# Side-chain replacements in a minibinder against a sensor domain-containing diguanylate cyclase

Target, a sensor domain-containing diguanylate cyclase: MDVNLSAHRAQAFNYLFDSVVVTDTTGIIIDWNCGSQQLYGYSKDEILGQSVSILHVPEDSASITELVISSVEQHGKWTGEIRFLHKDGTIGWVESMCVPLFDDEQQFIGALGINRDITKRVEDAQRVLNLACYDQLTQIPNRYLLMDRVKQTIERCKRMNTKFSLFYMDLDDFKNINDTYGHCQGDSVLIEAVTRLHKVVRESDTLARIGGDEFVLLLEDITDNNDISRMADILISALDKPFTINAQPVLLNCSIGIATFPDSGDDFDTLIKTADFAMYKSKRQGGATYRFG

Starting minibinder: MSRETFLEWLKNMLEFLEEFKDFSPFLFKYAERAYKYFKNQYEKNFKDDPEAKEIFEAYEKAFLKEERKQKRKKKR

A model of the two together, with the target as the first chain:
């Protein structure tokens, strides 16, 4: 891959296709270059006389035009990254710089906006964030996002004098599924397992995959051990139902260890270690069950 | 316009010129109008102000550099 050639071509392309949009003091478009047609899809004939707000996403546009014009009038500049609406209805991102517009008689008459398409950069940054925070197979939080959420939950629960629980879960016999049916079928089992677990947990809870066949569930605002035990039973039962591989039923068991903030610890590392060890004890006692840490 | 507004707008226009290289003819048309505006304001109201002079001379130098590039592009 030739990164230097790609960078040089990108710079030349952006220069040749930079959008320039010119408006009056009320945001009505009065000039429009080829770069703007390329970016937004409207020809000059279609767009002259229209409000620049037509280029904005409707839920975003209530104040963007007024904000930009006010900033240009007060400070001589506005800069920002905003969503844009293409003529065909698709949504992208622009980086905009707006400056005062003058006529040939040296009168201030509106704003000139220079716009650069940053849709790919925003999407690439979102993709990198997804890689950093989400398990790529199951698309649920990974260990890093889980840790972040547990730390935030600890701070909130300390402030509000409330409790939460962590379930450390391990799929018993998952190695045998991989050994017997191969990794592709094992991956399908993991995806199905996540689908089942997600159906029984609340939107406010976090289900994370921290590696291989190990999962952690963050259960917020649960303090009654009977409710915690009931949830553990529901999770075990959901995974105990047979999976289908190549039209064959396959059984999978789950072992769970439970830690509760603050009784089992007051930081992420302690809570996780407590739950992990309880899960290990559950596994040694035959699996397909849970244990408080 | 007030001195503070003139200085703020002029600084922002200088940044605009310095940030964007190789203006298209379309964009340069509007940059030229801005230059005429700030030159007129400076000469009428601010030419005896040392801070305004320093910033305007930097702005004018940047604009004239871009103007020379534009004349080279239009030559046939």
């Amino acid at each position: 891959m030739d990164v230097n050639l790609s960078a040089h071509r990108a710079q030349a392309f952006n220069y040749l296709f930079d959008s320039v949009v010119v408006t009056d003091t009320t945001g009505i478009i009065i000039d429009w270059n080829c770069g703007s047609q390329q970016l937004y899809g409207y020809s000059k004939d279609e767009i002259l006389g229209q409000s620049v707000s037509i280029l904005h996403v409707p839920e975003d546009s209530a104040s963007i035009t007024e904000l930009v014009i006010s900033s240009v009038e007060q400070h001589g500049k506005w800069t920002g990254e905003i969503r844009f609406l293409h003529k065909d209805g698709t949504i992208g991102w622009v980086e905009s710089m707006c400056v005062p517009l003058f006529d040939d008689e040296q009168q201030f008459i509106g704003a000139l906006g220079i716009n650069r398409d940053i849709t790919k950069r925003v999407e690439d940054a979102q993709r990198v964030l997804n890689l950093a925070c989400y398990d790529q197979l199951t698309q649920i939080p990974n260990r890093y996002l889980l840790m972040d959420r547990v730390k935030q939950t600890i701070e909130r629960c300390k402030r509000m004098n409330t409790k939460f629980s962590l379930f450390y879960m391990d799929l018993d016999d998952f190695k045998n599924i991989n050994d017997t049916y191969g990794h592709c079928q094992g991956d399908s089992v993991l995806i199905e397992a996540v689908t089942r677990l997600h159906k029984v947990v609340r939107e406010s809870d976090t289900l994370a995959r921290i590696g291989g066949d190990e999962f952690v569930l963050l259960l917020e605002d649960i303090t009654d051990n009977n409710d915690i035990s009931r949830m553990a039973d529901i999770l075990i039962s959901a995974l105990d139902k047979p999976f289908t591989i190549n039209a064959q039923p396959v059984l999978l068991n789950c072992s769970i260890g439970i830690a509760t903030f603050p009784d089992s610890g007051d930081d992420f590392d302690t809570l996780i270690k407590t739950a992990d060890f309880a899960m290990y004890k559950s596994k040694r006692q035959g699996g397909a069950t849970y244990r408080f840490g | 316009m007030s001195r503070e507004t003139f200085l703020e707008w002029l600084k922002n226009m200088l940044e605009f010129l310095e940030e964007f290289k190789d203006f298209s003819p379309f964009l340069f048309k509007y940059a030229e109008r801005a230059y005429k505006y700030f030159k007129n304001q400076y000469e009428k109201n601010f030419k005896d102000d040392p801070e305004a002079k320093e910033i305007f001379e930097a702005y004018e130098k940047a604009f004239l550099k871009e103007e020379r590039k534009q004349k080279r592009k239009k030559k046939r």

All structures, and all judgments of whether binding rises, falls or holds, come from computation rather than measurement.

## The contact faces of helices 1 and 2

The variant E15->D + Y30->K + Y37->V gives a large loss of predicted affinity relative to the starting design, which remains the template (the best design so far). In the template, E15 on binder helix 1 forms a salt bridge with target K77. On helix 2, Y30 lies against target V22, L101 and L112 and hydrogen-bonds to D31, while Y37 rests on target F102 and Q106. The variant cannot be placed reliably on the target. Losing both aromatic rings is a plausible cause, although the three effects cannot be separated.

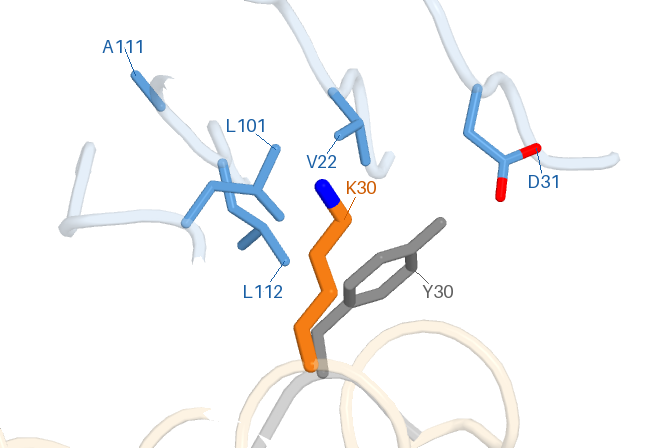
Y30->K, overlaid on the template's pose near target V22, D31, L101 and L112, with the old side chain gray, the new one orange and target residues blue. Dashes in these pictures mark polar contacts in a single prediction; only those that persist from model to model count as bonds in the text.

The single replacement M13->Y is predicted to help binding, and this variant becomes the template. On helix 1, methionine touches only target V99, whereas tyrosine also covers P100 and hydrogen-bonds to its backbone. A ring with a polar tip seems well suited to a strand that offers both nonpolar surface and an available backbone group. In addition, binder F16 gains contact with target L112, and binder E19 forms a salt bridge with target R116.

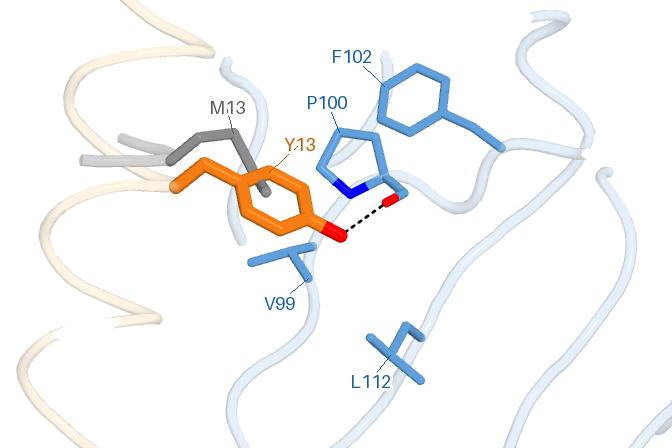
M13->Y beside target V99, P100, F102 and L112.

## The connecting loop and its flanking helices

For E15->D + F20->L + K21->Y, the prediction is essentially no change in binding, and the template is retained. The shorter D15 only grazes target K77, and the bridge from binder E19 to target R116 disappears. In the binder loop, leucine maintains the contact of F20 with target I114, and Y21 reaches target L16 where lysine had no stable partner. Either the two salt bridges contribute little or the new packing offsets them.

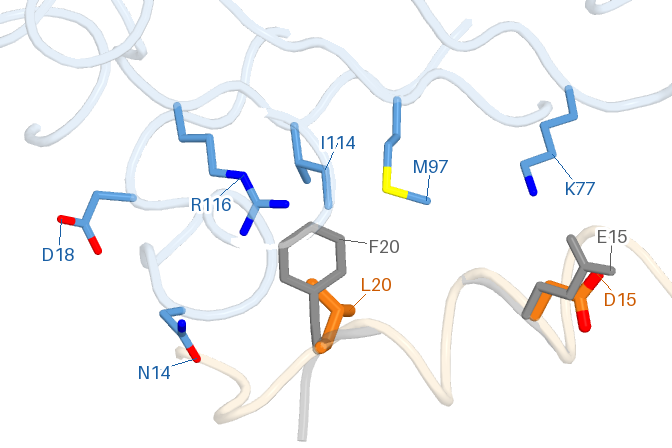
F20->L and E15->D with target K77, M97, I114 and R116.

The modelled interface of E15->K + F26->Y + L27->F is much poorer than that of the template. K15 puts a positive charge beside target K77, in place of a salt bridge. On helix 2, F26 originally spans target V20, D31, W32 and N33, but tyrosine retains only D31, to which it hydrogen-bonds. F27 touches target V20 and N33, giving up the leucine's contacts with L112 and I114. The binder shifts, separating its W9 from target F108 and its F38 from target F102. Charge repulsion and added bulk may both contribute.

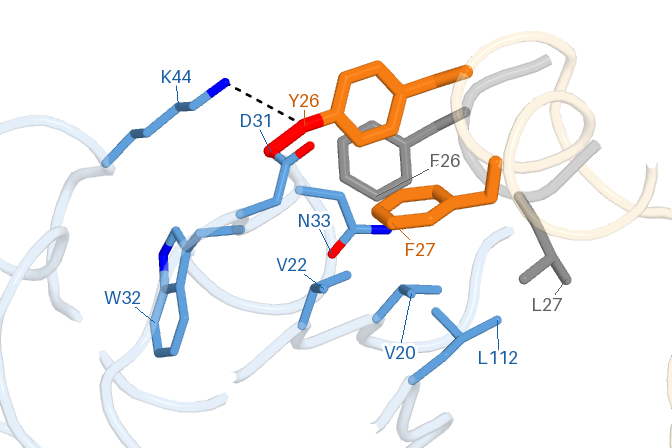
F26->Y and L27->F among target V20, D31, W32, N33 and L112.

With F20->L + K29->Q + F38->M, the binder is expected to bind far more weakly, so the template stands. No dependable binding mode emerges. Glutamine cannot reproduce the salt bridge between K29 on helix 2 and target D31, and methionine removes the ring that F38, further along that helix, sets against target F102. Because the loop replacement F20->L is tolerated in an earlier combination, suspicion falls on the other two, though neither is isolated.

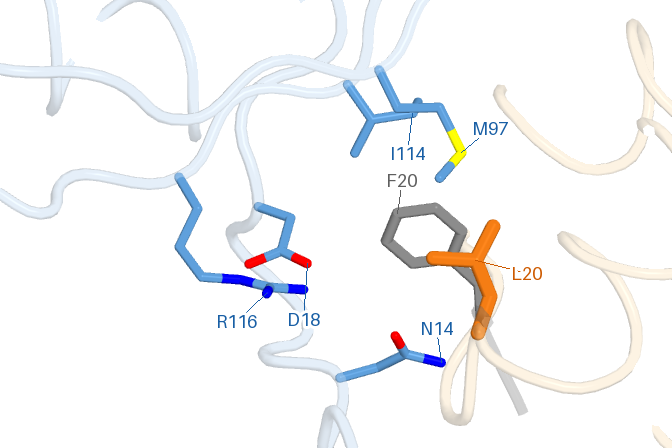
F20->L, overlaid on the template's pose near target M97, I114 and R116.

The variant L27->A shows a large drop in predicted affinity and is not carried forward. Leucine at this helix 2 position fills a hydrophobic patch formed by the target strand residues V20, L112 and I114. With only a methyl group there, the placement of the binder becomes uncertain. This template appears to depend on the leucine's packing.

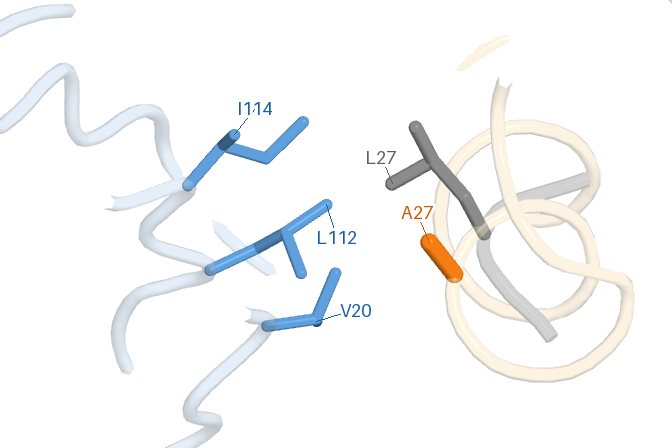
L27->A facing target V20, L112 and I114.

The combination E19->Q + K21->E + A34->N is computed to impair binding severely, with no well-defined complex, and the template is kept. Q19 lacks the charge that pairs the end of helix 1 with target R116, while the loop residue K21 has no steady contact to lose. A34 on helix 2 sits against target F102, where a larger, polar asparagine may fit badly. The individual contributions are unresolved.

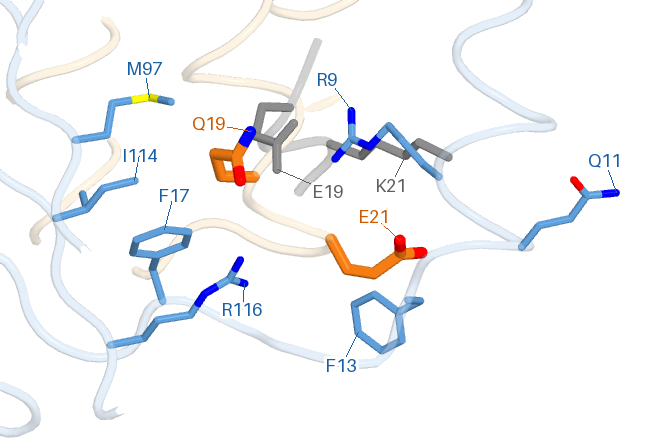
E19->Q and K21->E, with target R9, F13, F17 and R116 among the residues drawn.

For F20->Y alone, the predicted result is a large loss, leaving the template in place. Tyrosine still packs against target I114 from the binder loop, but binder F16 loses target L112 and binder E19 loses R116. The added hydroxyl may be hard to accommodate. However, the R116 bridge also disappears in a variant with unchanged predicted binding, so these contacts do not fully explain the result.

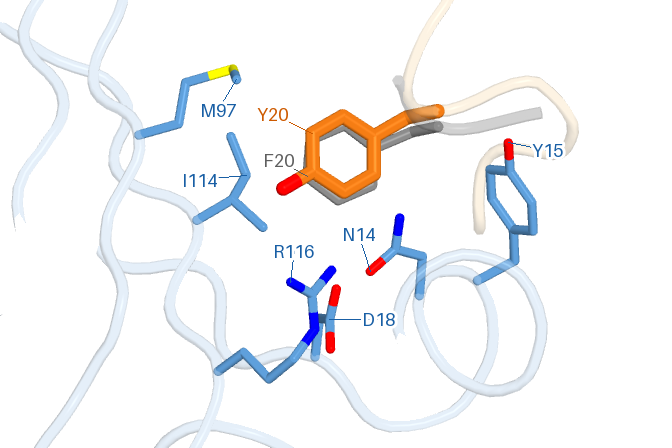
F20->Y near target D18, M97, I114 and R116.

The interface of E8->I + F20->W + N40->M is likewise predicted to be far inferior to the template's. I8 on helix 1 still touches target H75, and M40 on helix 2 still touches target Q106, but both forfeit the hydrogen bonds of the original polar residues. Tryptophan in the loop contacts target I114 and R116, and the bridge from binder E19 to R116 is lost. Excess bulk at position 20 would be consistent with the tyrosine result, but the missing hydrogen bonds could matter as much.

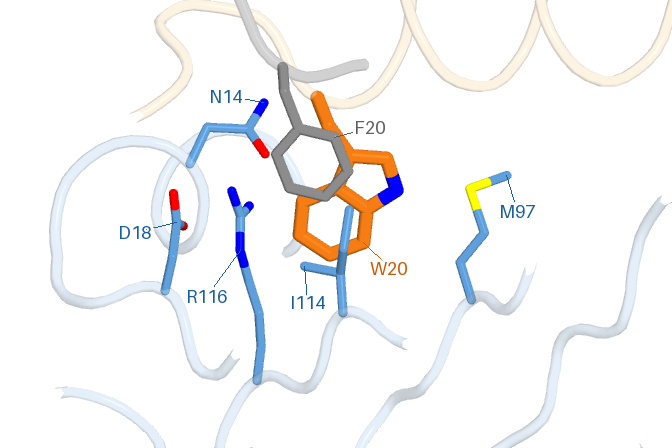
F20->W beside target M97, I114 and R116.

## Helix 1 and neighboring positions

Introducing W9->R + E19->D + K36->R yields a far weaker predicted binder with no reliable position on the target, and the template is unchanged. W9 on helix 1 nestles among target E73, H75, G76, P100, F102 and F108, a largely nonpolar site that suits an indole better than a charged arginine. D19 shortens the acid that reaches target R116, and K36 on helix 2 only brushes target Q106 to begin with. Loss of the tryptophan is the likeliest cause, although it is not tested alone.

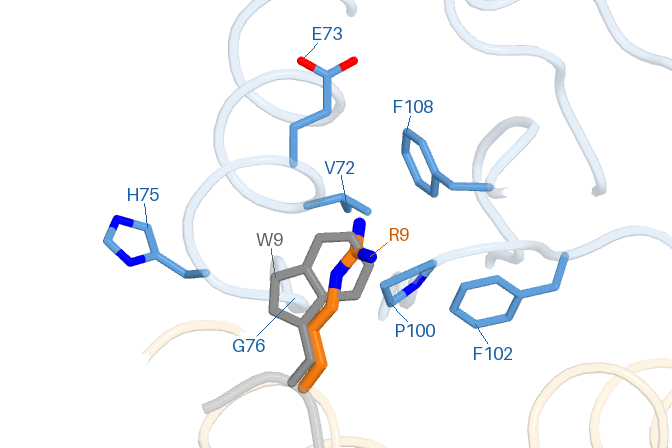
W9->R, overlaid on the template's pose among target E73, H75, G76, P100, F102 and F108.

The variant F16->I + F38->M + N40->D suffers a large loss of computed affinity and is set aside. Its binding mode is undetermined. In the template, F16 on helix 1 covers target M97, V99, L112 and I114, a surface that the shorter, branched isoleucine probably cannot span. On helix 2, M38 again removes a ring from target F102, and D40 puts a charge where asparagine hydrogen-bonds to target Q106. Both variants containing F38->M fare poorly, but each has other changes.

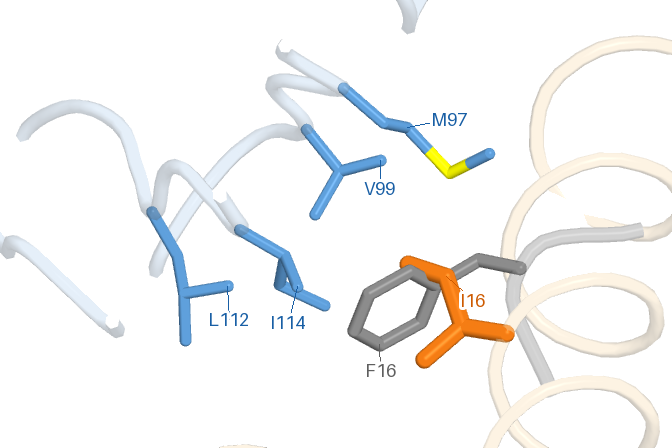
F16->I facing target M97, V99, L112 and I114.

Together, T5->K + F20->V + A31->V are predicted to improve binding, and this variant becomes the template. Early in helix 1, lysine hydrogen-bonds to the backbone of target E73, whereas threonine has no steady contact. The loop valine only skims target I114, and position 31 on helix 2 has no stable target partner before or after. The gain comes despite the loss of the hydrogen bond from binder Y13 to target P100 and the bridge from binder E19 to target R116. The new lysine contact, reduced loop bulk or altered packing within the binder could each be responsible.

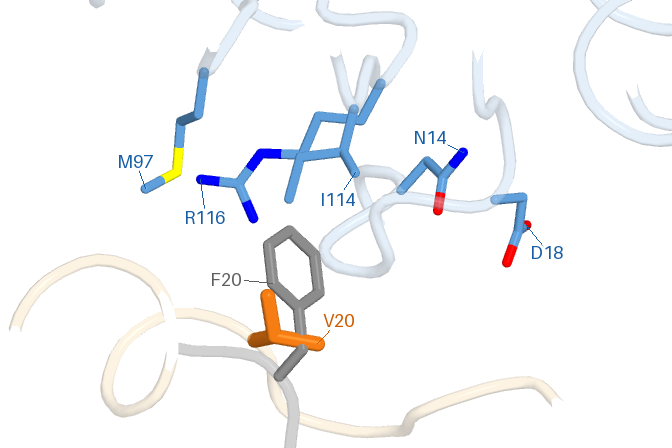
F20->V near target M97, I114 and R116.

The prediction for F16->D is a large loss of binding, so the new template is retained. Aspartate forms a salt bridge with target K77, and binder R33 gains a hydrogen bond to the backbone of target F102. However, the packing of this helix 1 position against target M97, V99 and I114 is gone. The new polar contacts apparently cannot repay the loss of a ring on this hydrophobic surface.

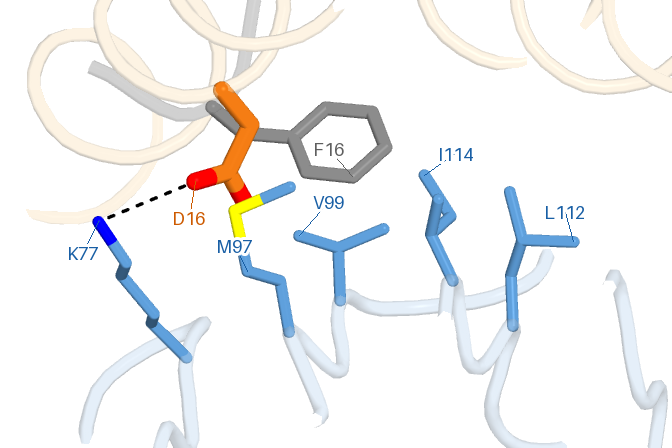
F16->D with target K77, M97, V99, L112 and I114.

## Helix 2 and outlying positions

The modelled interface of K5->T + L27->A + K71->E is about as good as that of the template, which is kept. T5 gives up the hydrogen bond to target E73, A27 retains only faint contact with target V20 and I114, and position 71 on helix 3 makes no steady contact in either form. Meanwhile, binder E19 pairs with target K77, and binder V20 packs against target M97. These adjustments may compensate. The contrast with L27->A alone in the previous template suggests that the need for leucine depends on the surrounding sequence.

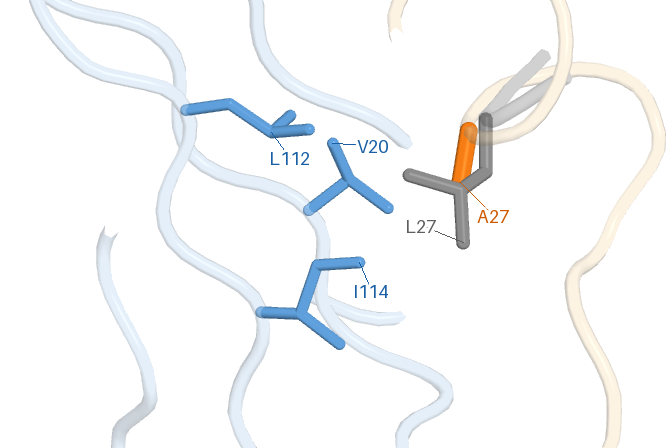
L27->A in this combination, near target V20, L112 and I114.

With F38->Y, the binder is expected to bind much as the template does, and the replacement is not adopted. Both rings pack from helix 2 against target F102. The hydroxyl adds no evident interaction, suggesting that the shared ring provides the useful contact.

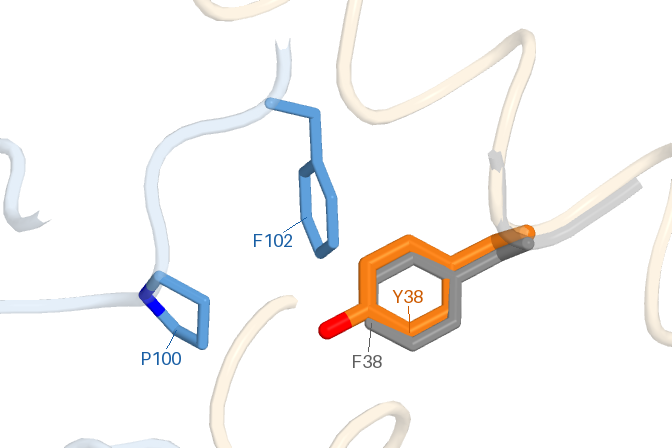
F38->Y beside target P100 and F102.

## The resulting interface

The best design overall carries T5->K + M13->Y + F20->V + A31->V. It is predicted to bind far better than the starting design, with a confidently modelled interface.

Its sequence: MSREKFLEWLKNYLEFLEEVKDFSPFLFKYVERAYKYFKNQYEKNFKDDPEAKEIFEAYEKAFLKEERKQKRKKKR

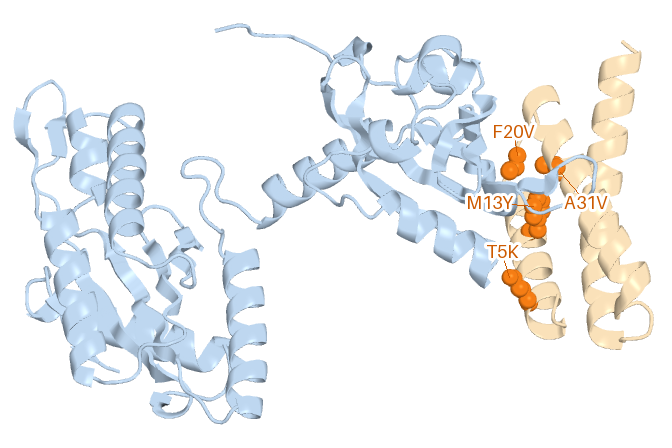
The whole final complex, with the target pale blue, the binder pale orange and side chains that differ from the start as orange spheres.

The predictions favor a binder that covers the target's hydrophobic strands with large nonpolar side chains. On binder helix 1, W9 occupies the site between target H75, P100 and F108, Y13 covers V99 and P100, and F16 spans M97, V99 and I114. Single replacements support the choices at positions 13 and 16. On helix 2, F26, L27 and Y30 cover the surface around target V20, V22 and L112, although L27 is dispensable in one combination. Binder A34, Y37 and F38 surround target F102, and position 38 accepts either phenylalanine or tyrosine.

Polar contacts border this core, though none is tested in isolation. Binder K5, E8 and N12 hydrogen-bond to target E73 or H75, and binder N40 to target Q106. Binder E15, K29 and R33 complement the charges of target K77, D31 and D104, respectively.

At loop position 20, the predictions allow valine or leucine in suitable combinations but disfavor tyrosine and possibly tryptophan. They also argue against a positive charge beside target K77 and, most consistently, against trading a core aromatic ring for a charged side chain, even one that forms a new salt bridge.